Biochemist: How does a nanobody grip a largely helical surface where acidic and amide side chains mingle with hydrophobic ones? The target is a dehydrogenase from Bacterioplanes sanyensis, possibly a single domain of it.

Target sequence: MSYVLTSRTQYHVELLQQLQQRLQKASEVVPAATLEALEEIIVALQHQQPHAHELGQDWLSTLATHQPQLVPAIERDLFWFFGGSCLHTLTDEEIESFQQLDEQADEAEQAGQPFDRTAVRKALLSR

Starting nanobody: DVQLQASGGGSVQAGGSLRLSCVASQNIFSKNVAGWYRQVPGSQRERVALIKDDSTYLAGSVEGRFTISRDNAKNSIYLQMNNLKPEDSAVYYCRAYEGRIYWGQGTQVTVSS

Folding the sequences together gives this model.
């Protein structure tokens, strides 16, 4: 990887890569174009391309419209991360939890302290 | 504690416009999700618009007619409402999250046919 990503972006790239692996195992019901677009999003994020979030928003919106059976398999974090029209999919409670998660991440970064996003997410979403 | 003050409501004829404002007592809109909800008596509040970072969501019933925006220098978010319809009549509330949910007091919008 030739670029240094923020820890927040790295986390969501890993979520997308895990999703990609799951979708590749279900390739008989997932169109090849869907997997190709997902790879494009991952690459765009890794290279910090300014259109990466728009690609993700469009991809998730298209899935929700044309392949809604796949939406339950997608981590809710990704709808929050890409934002825009994707926020419609989230409940107000989920939005509150993800906002709090990002607030805690920002506070830790400002304090120069480590932040275990997985552990804090688990605590906030299990409430 | 953060206080949110919503204003800009009023009575207009169908086809008219209004601009709602929500002013926060502190700078909370620059990094926090915020938005507008509306409520008619006897119903639950419904989500009208959200703004997060530079991206926005608008409910389908208002898409193309309403716009949400933010002015961080004024600690404010706005809802520009164009081509208003009688079904847009409601009390409009701004909402923001910072550590917990904050609601504005609400501003009445009444659209006459």
């Amino acid at each position: 990887m030739s670029y240094v990503l923020t820890s927040r972006t790295q986390y969501h790239v890993e979520l997308l890569q895990q999703l990609q692996q799951r979708l590749q195992k279900a390739s008989e019901v997932v169109p090849a174009a869907t997997l190709e677009a997902l790879e494009e999003i991952i690459v765009a994020l890794q290279h910090q391309q300014p259109h990466a979030h728009e690609l993700g928003q469009d991809w998730l919106s298209t899935l929700a419209t044309h392949q809604p059976q796949l939406v339950p398999a997608i981590e809710r974090d990704l709808f929050w991360f890409f934002g825009g029209s994707c926020l419609h999919t989230l409940t107000d409670e989920e939005i509150e939890s993800f906002q709090q998660l990002d607030e805690q991440a920002d506070e830790a970064e400002q304090a120069g302290q480590p932040f275990d996003r997985t552990a804090v997410r688990k605590a906030l979403l299990s409430r | 504690d953060v206080q949110l003050q919503a204003s800009g409501g009023g009575s207009v004829q169908a086809g008219g416009s209004l601009r709602l404002s929500c002013v926060a007592s502190q700078n909370i809109f620059s990094k926090n999700v915020a938005g507008w909800y509306r409520q008619v008596p006897g119903s639950q509040r419904e989500r009208v618009a959200l703004i997060k970072d530079d991206s926005t969501y608008l409910a389908g019933s208002v898409e193309g007619r309403f716009t949400i925006s933010r002015d961080n220098a004024k600690n404010s978010i706005y809802l520009q409402m164009n081509n208003l319809k009688p079904e847009d009549s409601a009390v409009y509330y701004c909402r923001a999250y910072e550590g917990r949910i904050y609601w504005g007091q609400g501003t009445q919008v009444t659209v006459s046919s």

Structural biologist: It has to cover the hydrophobic groups while finding partners for the polar ones it buries. All the structures and outcomes here are computed, not measured. Numbering is sequential along each chain, with no antibody scheme, and each candidate is compared with the parent sequence, the best design so far.

Biochemist: Take histidine in place of Val33 in the binder's CDR1, with tyrosine in place of Gly99 in CDR3. Is affinity likely to rise or fall?

Structural biologist: It is predicted to fall sharply, with no reliable binding pose. Val33 rests against the target's Trp80, Ile95 and Gln99, and Gly99 makes a backbone hydrogen bond to target Glu103. Either larger residue might crowd its site.

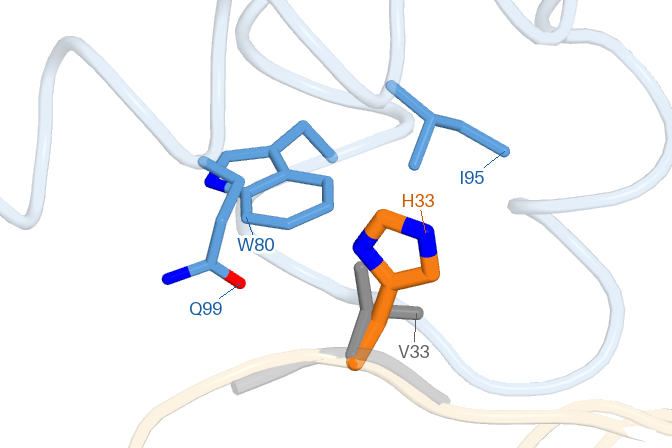
Histidine in place of Val33, overlaid on the parent pose near Trp80, Ile95 and Gln99, with the old side chain gray, the new one orange and target residues blue. Here and below, any dashes link polar atoms that lie close in one sampled model; the text counts only contacts that most of the models share.

Biochemist: What is the expected effect of leucine in place of Lys52, in CDR2?

Structural biologist: Much weaker predicted binding, and no dependable pose. Lys52 lies near the target's like-charged Arg8, but it packs against target Trp80 and Leu87 and hydrogen-bonds to the Trp80 backbone. Leucine cannot supply that bond, which probably outweighs any relief from repulsion.

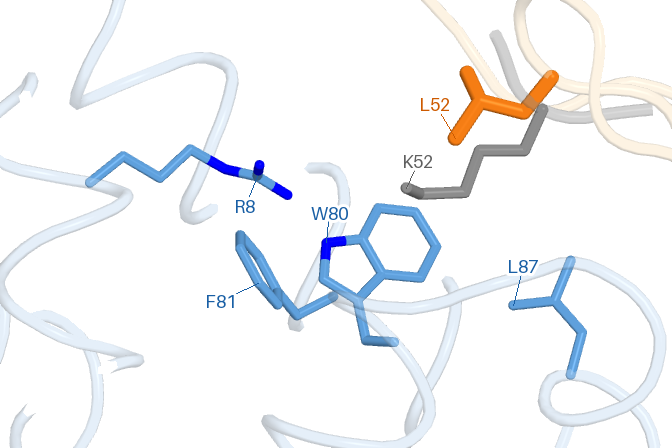
Leucine in place of Lys52, overlaid on the parent pose near target Arg8, Trp80 and Leu87.

Biochemist: Would phenylalanine in place of Lys52, with glutamine in place of Arg100 in CDR3, compromise the hold?

Structural biologist: Yes, severely, by prediction; the pose becomes uncertain. Arg100 has no consistent target contact, so I suspect the missing lysine again, though this pair cannot establish that.

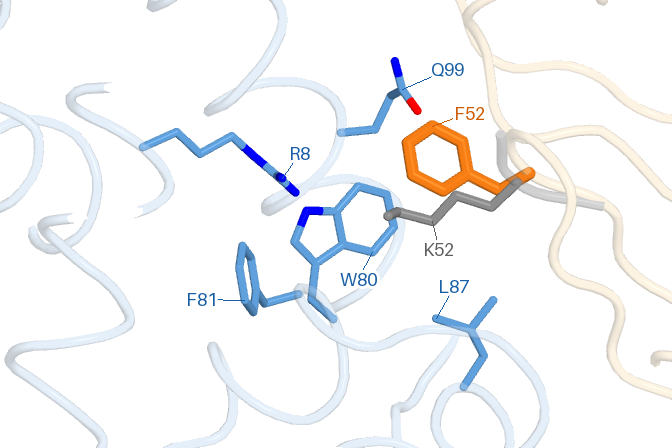
Phenylalanine in place of Lys52, with target Arg8, Trp80 and Leu87.

Biochemist: Do isoleucine in place of Ser55, in CDR2, and asparagine in place of Tyr97, in CDR3, gain or lose affinity?

Structural biologist: They are predicted to lose a great deal, leaving no convincing pose. Ser55 hydrogen-bonds to the backbone of target Gly84, and Tyr97 lies across target Glu96, Gln99, Gln100 and Glu103. Losing the serine hydroxyl or the nonpolar ring could be responsible.

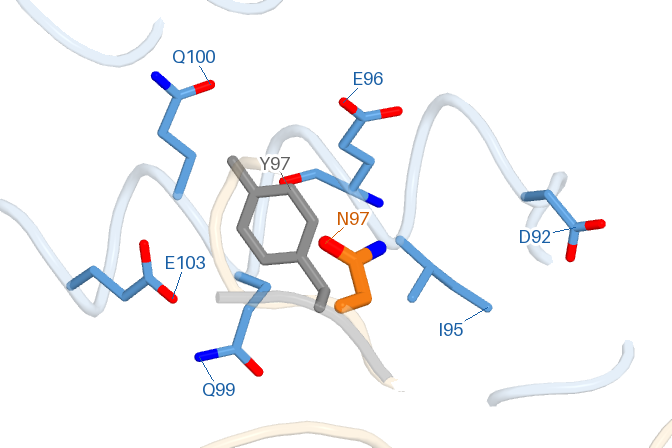
Asparagine in place of Tyr97, overlaid on the parent pose near target Glu96, Gln99, Gln100 and Glu103.

Biochemist: What should we expect from valine in place of Tyr97?

Structural biologist: It is expected to enhance binding, and it joins the parent sequence. Valine keeps only the packing against target Glu96 and Gln99. However, binder Gly99 gains a backbone hydrogen bond to target Gln100, and binder Asn32 switches its hydrogen bond from target Gln99 to Glu103. The smaller side chain may let the loops settle more favorably.

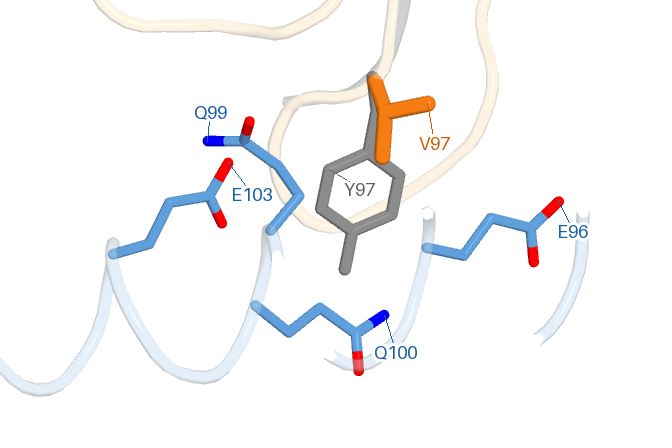
Valine in place of Tyr97, with target Glu96, Gln99, Gln100 and Glu103.

Biochemist: Would proline in place of Leu50, in CDR2, with methionine in place of Ile101, in CDR3, loosen the grip?

Structural biologist: Badly, the predictions say, with no trustworthy pose. Leu50 contacts target Leu87, and Ile101 contacts target Glu96. Proline could sacrifice hydrophobic packing and distort the strand, but methionine may contribute too.

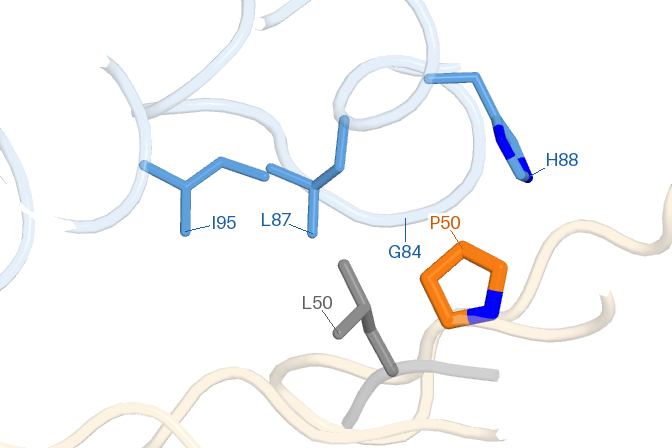
Proline in place of Leu50, with target Gly84, Leu87, His88 and Ile95.

Biochemist: Which way does affinity go with glutamate in place of Val33?

Structural biologist: Steeply down in the prediction, and the binder finds no settled pose. A carboxylate would sit where valine meets target Trp80 and Ile95, and burying a charge there is probably costly.

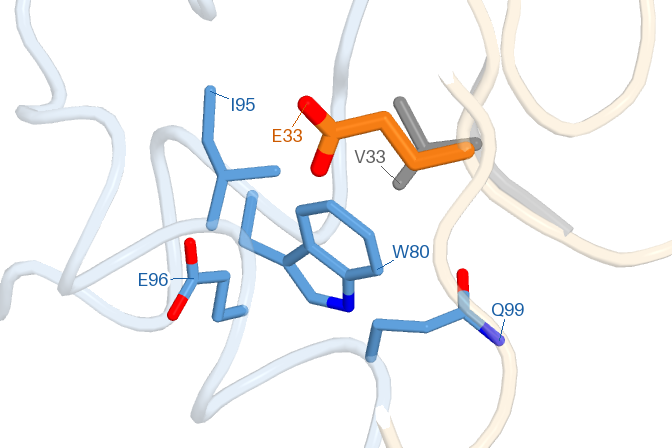
Glutamate in place of Val33, overlaid on the parent pose near target Trp80, Ile95 and Gln99.

Biochemist: What is the effect of tyrosine in place of Val97, with aspartate in place of neighboring Glu98?

Structural biologist: Binding is expected to diminish greatly, without a credible pose. This undoes the valine change, while Glu98 only grazes target Glu103. Since the starting design docks with tyrosine, aspartate may share the blame, though the contacts don't show how.

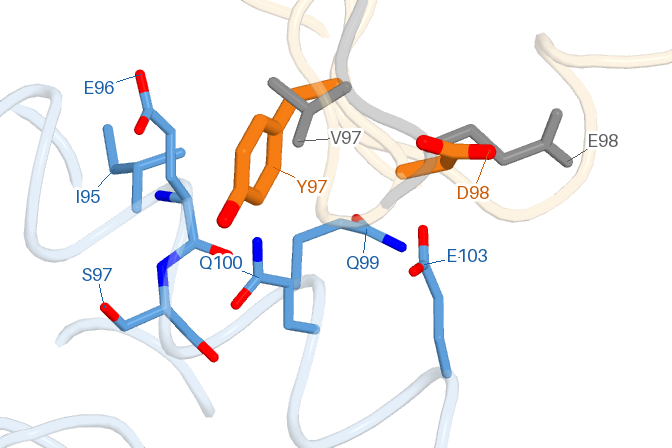
Tyrosine in place of Val97 and aspartate in place of Glu98, overlaid on the parent pose near target Glu96, Gln99 and Glu103.

Biochemist: Would lysine in place of Tyr57, in CDR2, with leucine in place of Gly99, compromise the hold?

Structural biologist: Yes, the modelled hold is far weaker and its geometry unresolved. Tyr57 packs against and hydrogen-bonds to target His88, while the Gly99 backbone bonds to target Gln100 and Glu103. Either set of contacts could be disrupted.

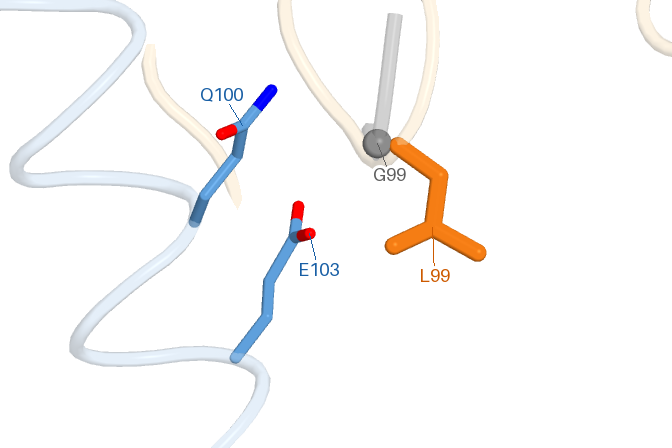
Leucine in place of Gly99, overlaid on the parent pose near target Gln100 and Glu103.

Biochemist: Is affinity likely to rise or fall with proline in place of Glu98 and arginine in place of Gly99?

Structural biologist: A large fall is predicted. Arginine forms a salt bridge with target Glu107 and keeps the backbone bond to Glu103, but the bond to Gln100 disappears, and binder Asn32 returns from Glu103 to target Gln99. Proline hardly meets the target. Together they may constrain the loop unfavorably.

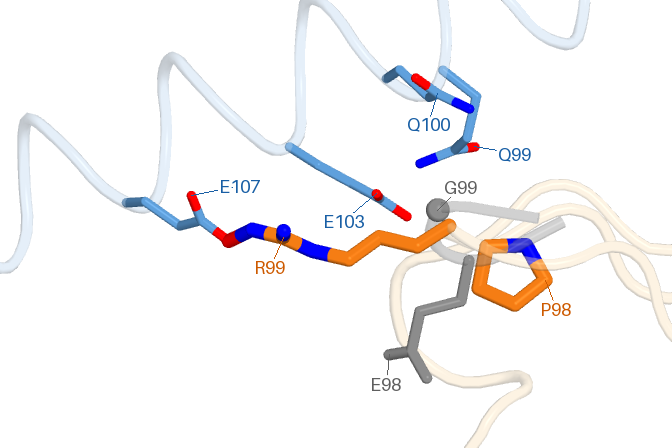
Proline in place of Glu98 and arginine in place of Gly99, with target Gln99, Gln100, Glu103 and Glu107.

Biochemist: What do you expect from aspartate in place of Tyr57?

Structural biologist: Greatly enhanced predicted binding, so it enters the parent sequence. Aspartate keeps the packing and hydrogen bond with target His88, adds a bond to that residue's backbone, and packs against target Ser85. A short hydrogen-bond acceptor seems to fit this polar spot better than a long aromatic one.

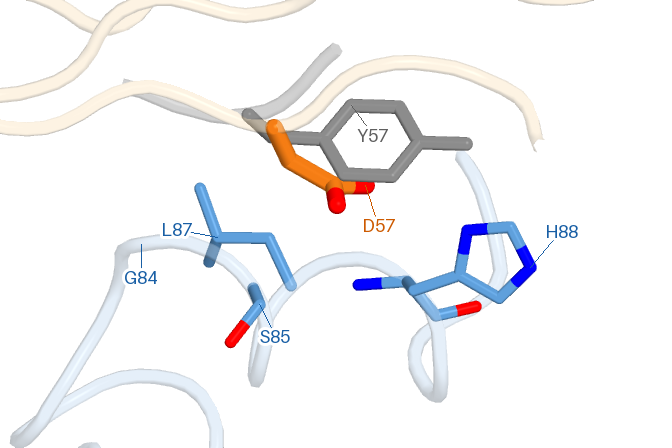
Aspartate in place of Tyr57, with target Gly84, Ser85 and His88.

Biochemist: Would lysine in place of Glu98, with valine in place of Ile101, weaken the hold?

Structural biologist: No, it is predicted to tighten, and both changes carry forward. The contacts don't explain why: position 98 still just brushes target Glu103, and 101 still packs against Glu96. Reversing a negative charge near acidic residues may help, but neither change is tested alone.

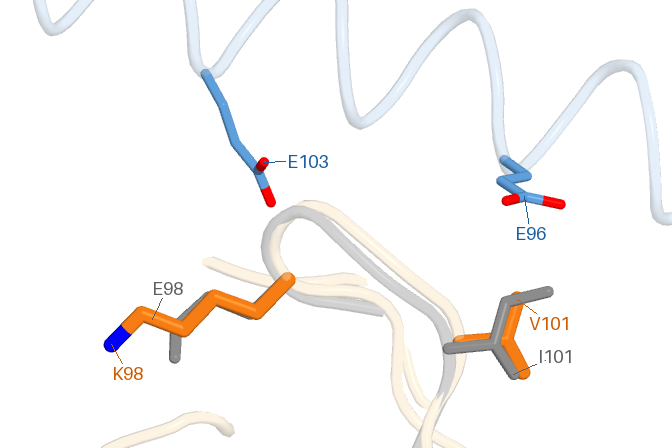
Lysine in place of Glu98 and valine in place of Ile101, with target Glu96 and Glu103.

Biochemist: Does proline in place of Val101 gain or lose affinity?

Structural biologist: Neither; predicted affinity holds, and valine stays. Proline also packs against target Glu96. Binder Arg95 gains contact with Glu96, and binder Arg47 bonds to the target's His88 backbone, without evident benefit.

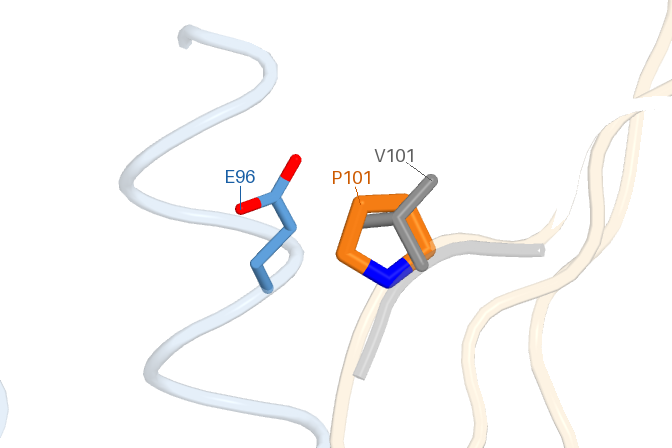
Proline in place of Val101, with target Glu96.

Biochemist: What is the expected effect of lysine in place of Arg95, in CDR3?

Structural biologist: Essentially no predicted effect, so arginine remains. It forms a salt bridge with target Asp92 in the starting design, but in this parent only skims Asp92 and Glu96. Lysine packs against Glu96 and forms a salt bridge with it, perhaps repaying little more than the cost of displacing water.

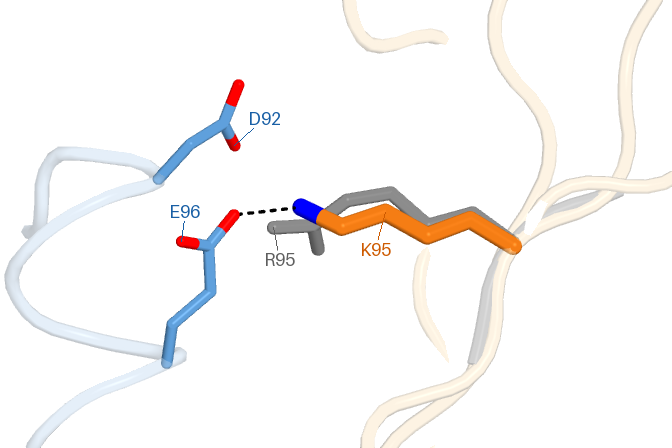
Lysine in place of Arg95, with target Asp92 and Glu96.

Biochemist: Would leucine in place of Asp57 compromise the hold?

Structural biologist: Yes, it is predicted to weaken. Leucine still touches target Ser85 and His88 and trades Gly84 for Leu87, but the hydrogen bond to His88 is gone. Hydrophobic packing apparently cannot replace it.

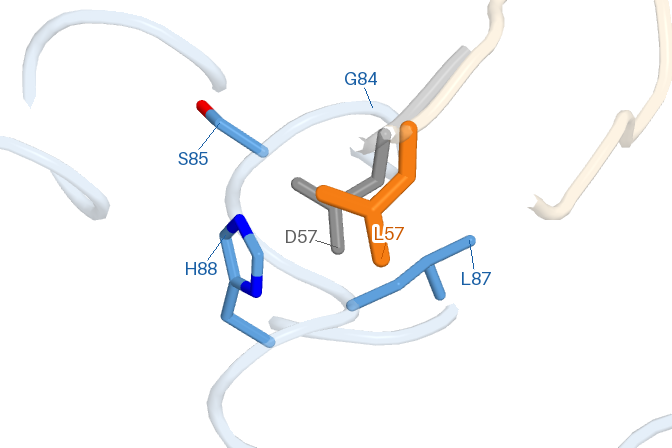
Leucine in place of Asp57, with target Gly84, Ser85, Leu87 and His88.

Biochemist: Does affinity shift with glutamate in place of Lys31, in CDR1?

Structural biologist: Predicted affinity stays about level, and lysine is kept. It has only glancing contact with target Gln99, Asp106 and Gln110, and glutamate merely grazes Gln99. Charge seems to matter little at this edge.

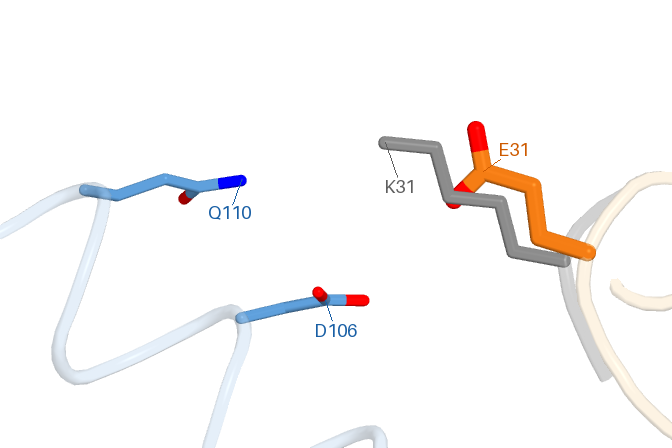
Glutamate in place of Lys31, with target Asp106 and Gln110.

Biochemist: What should histidine in place of Lys52, with tyrosine in place of Asp57, do to binding?

Structural biologist: It is expected to diminish greatly. Histidine touches target Trp80 but loses the backbone bond and the Leu87 contact. Tyrosine packs against target Ser85 and His88 without hydrogen-bonding. Elsewhere, binder Ser55 loses its bond to Gly84, Val33 stops packing against target Gln99, and Asn32 swaps Glu103 for Gln99. Both changes plausibly contribute.

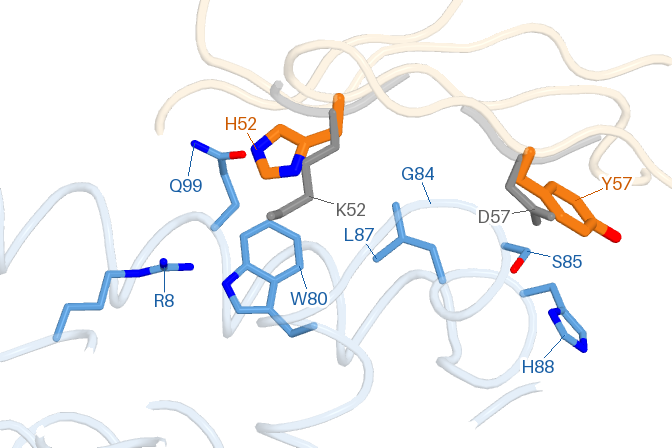
Histidine in place of Lys52 and tyrosine in place of Asp57, with target Arg8, Trp80, Ser85, Leu87 and His88.

Biochemist: Which design comes out best overall?

Structural biologist: The one carrying Asp57, Val97, Lys98 and Val101. It is predicted to bind far better than the start, with a confidently modelled interface.

Final sequence: DVQLQASGGGSVQAGGSLRLSCVASQNIFSKNVAGWYRQVPGSQRERVALIKDDSTDLAGSVEGRFTISRDNAKNSIYLQMNNLKPEDSAVYYCRAVKGRVYWGQGTQVTVSS

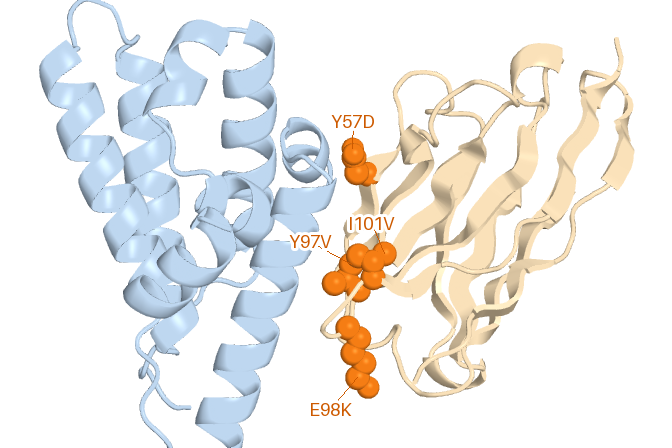
The final complex, with the target pale blue, the binder pale orange and side chains that differ from the start as orange spheres.

Biochemist: So what does this target want from a binder?

Structural biologist: The predictions favor nonpolar side chains on its hydrophobic patch: binder Val33 against Trp80 and Ile95, and Leu50 against Leu87. Around that patch they favor well-placed hydrogen bonds: Lys52 to the Trp80 backbone, Ser55 to the Gly84 backbone and, especially, a short acceptor, Asp57, at His88. Framework residues Tyr37 and Arg47, never varied here, engage target Asp92.

In CDR3, compact Val97 and Val101 cover target Glu96, while the Gly99 backbone bonds to Gln100 and Glu103, and CDR1's Asn32 also reaches Glu103. Binder positions 31, 95 and 101 tolerate some variation. The predictions argue against a negative charge at 33, leucine or tyrosine at 57, and replacing Lys52 just because Arg8 is near. Replacing Gly99 looks risky too, though it is only ever changed alongside another residue, and an added salt bridge is no guarantee of better predicted binding.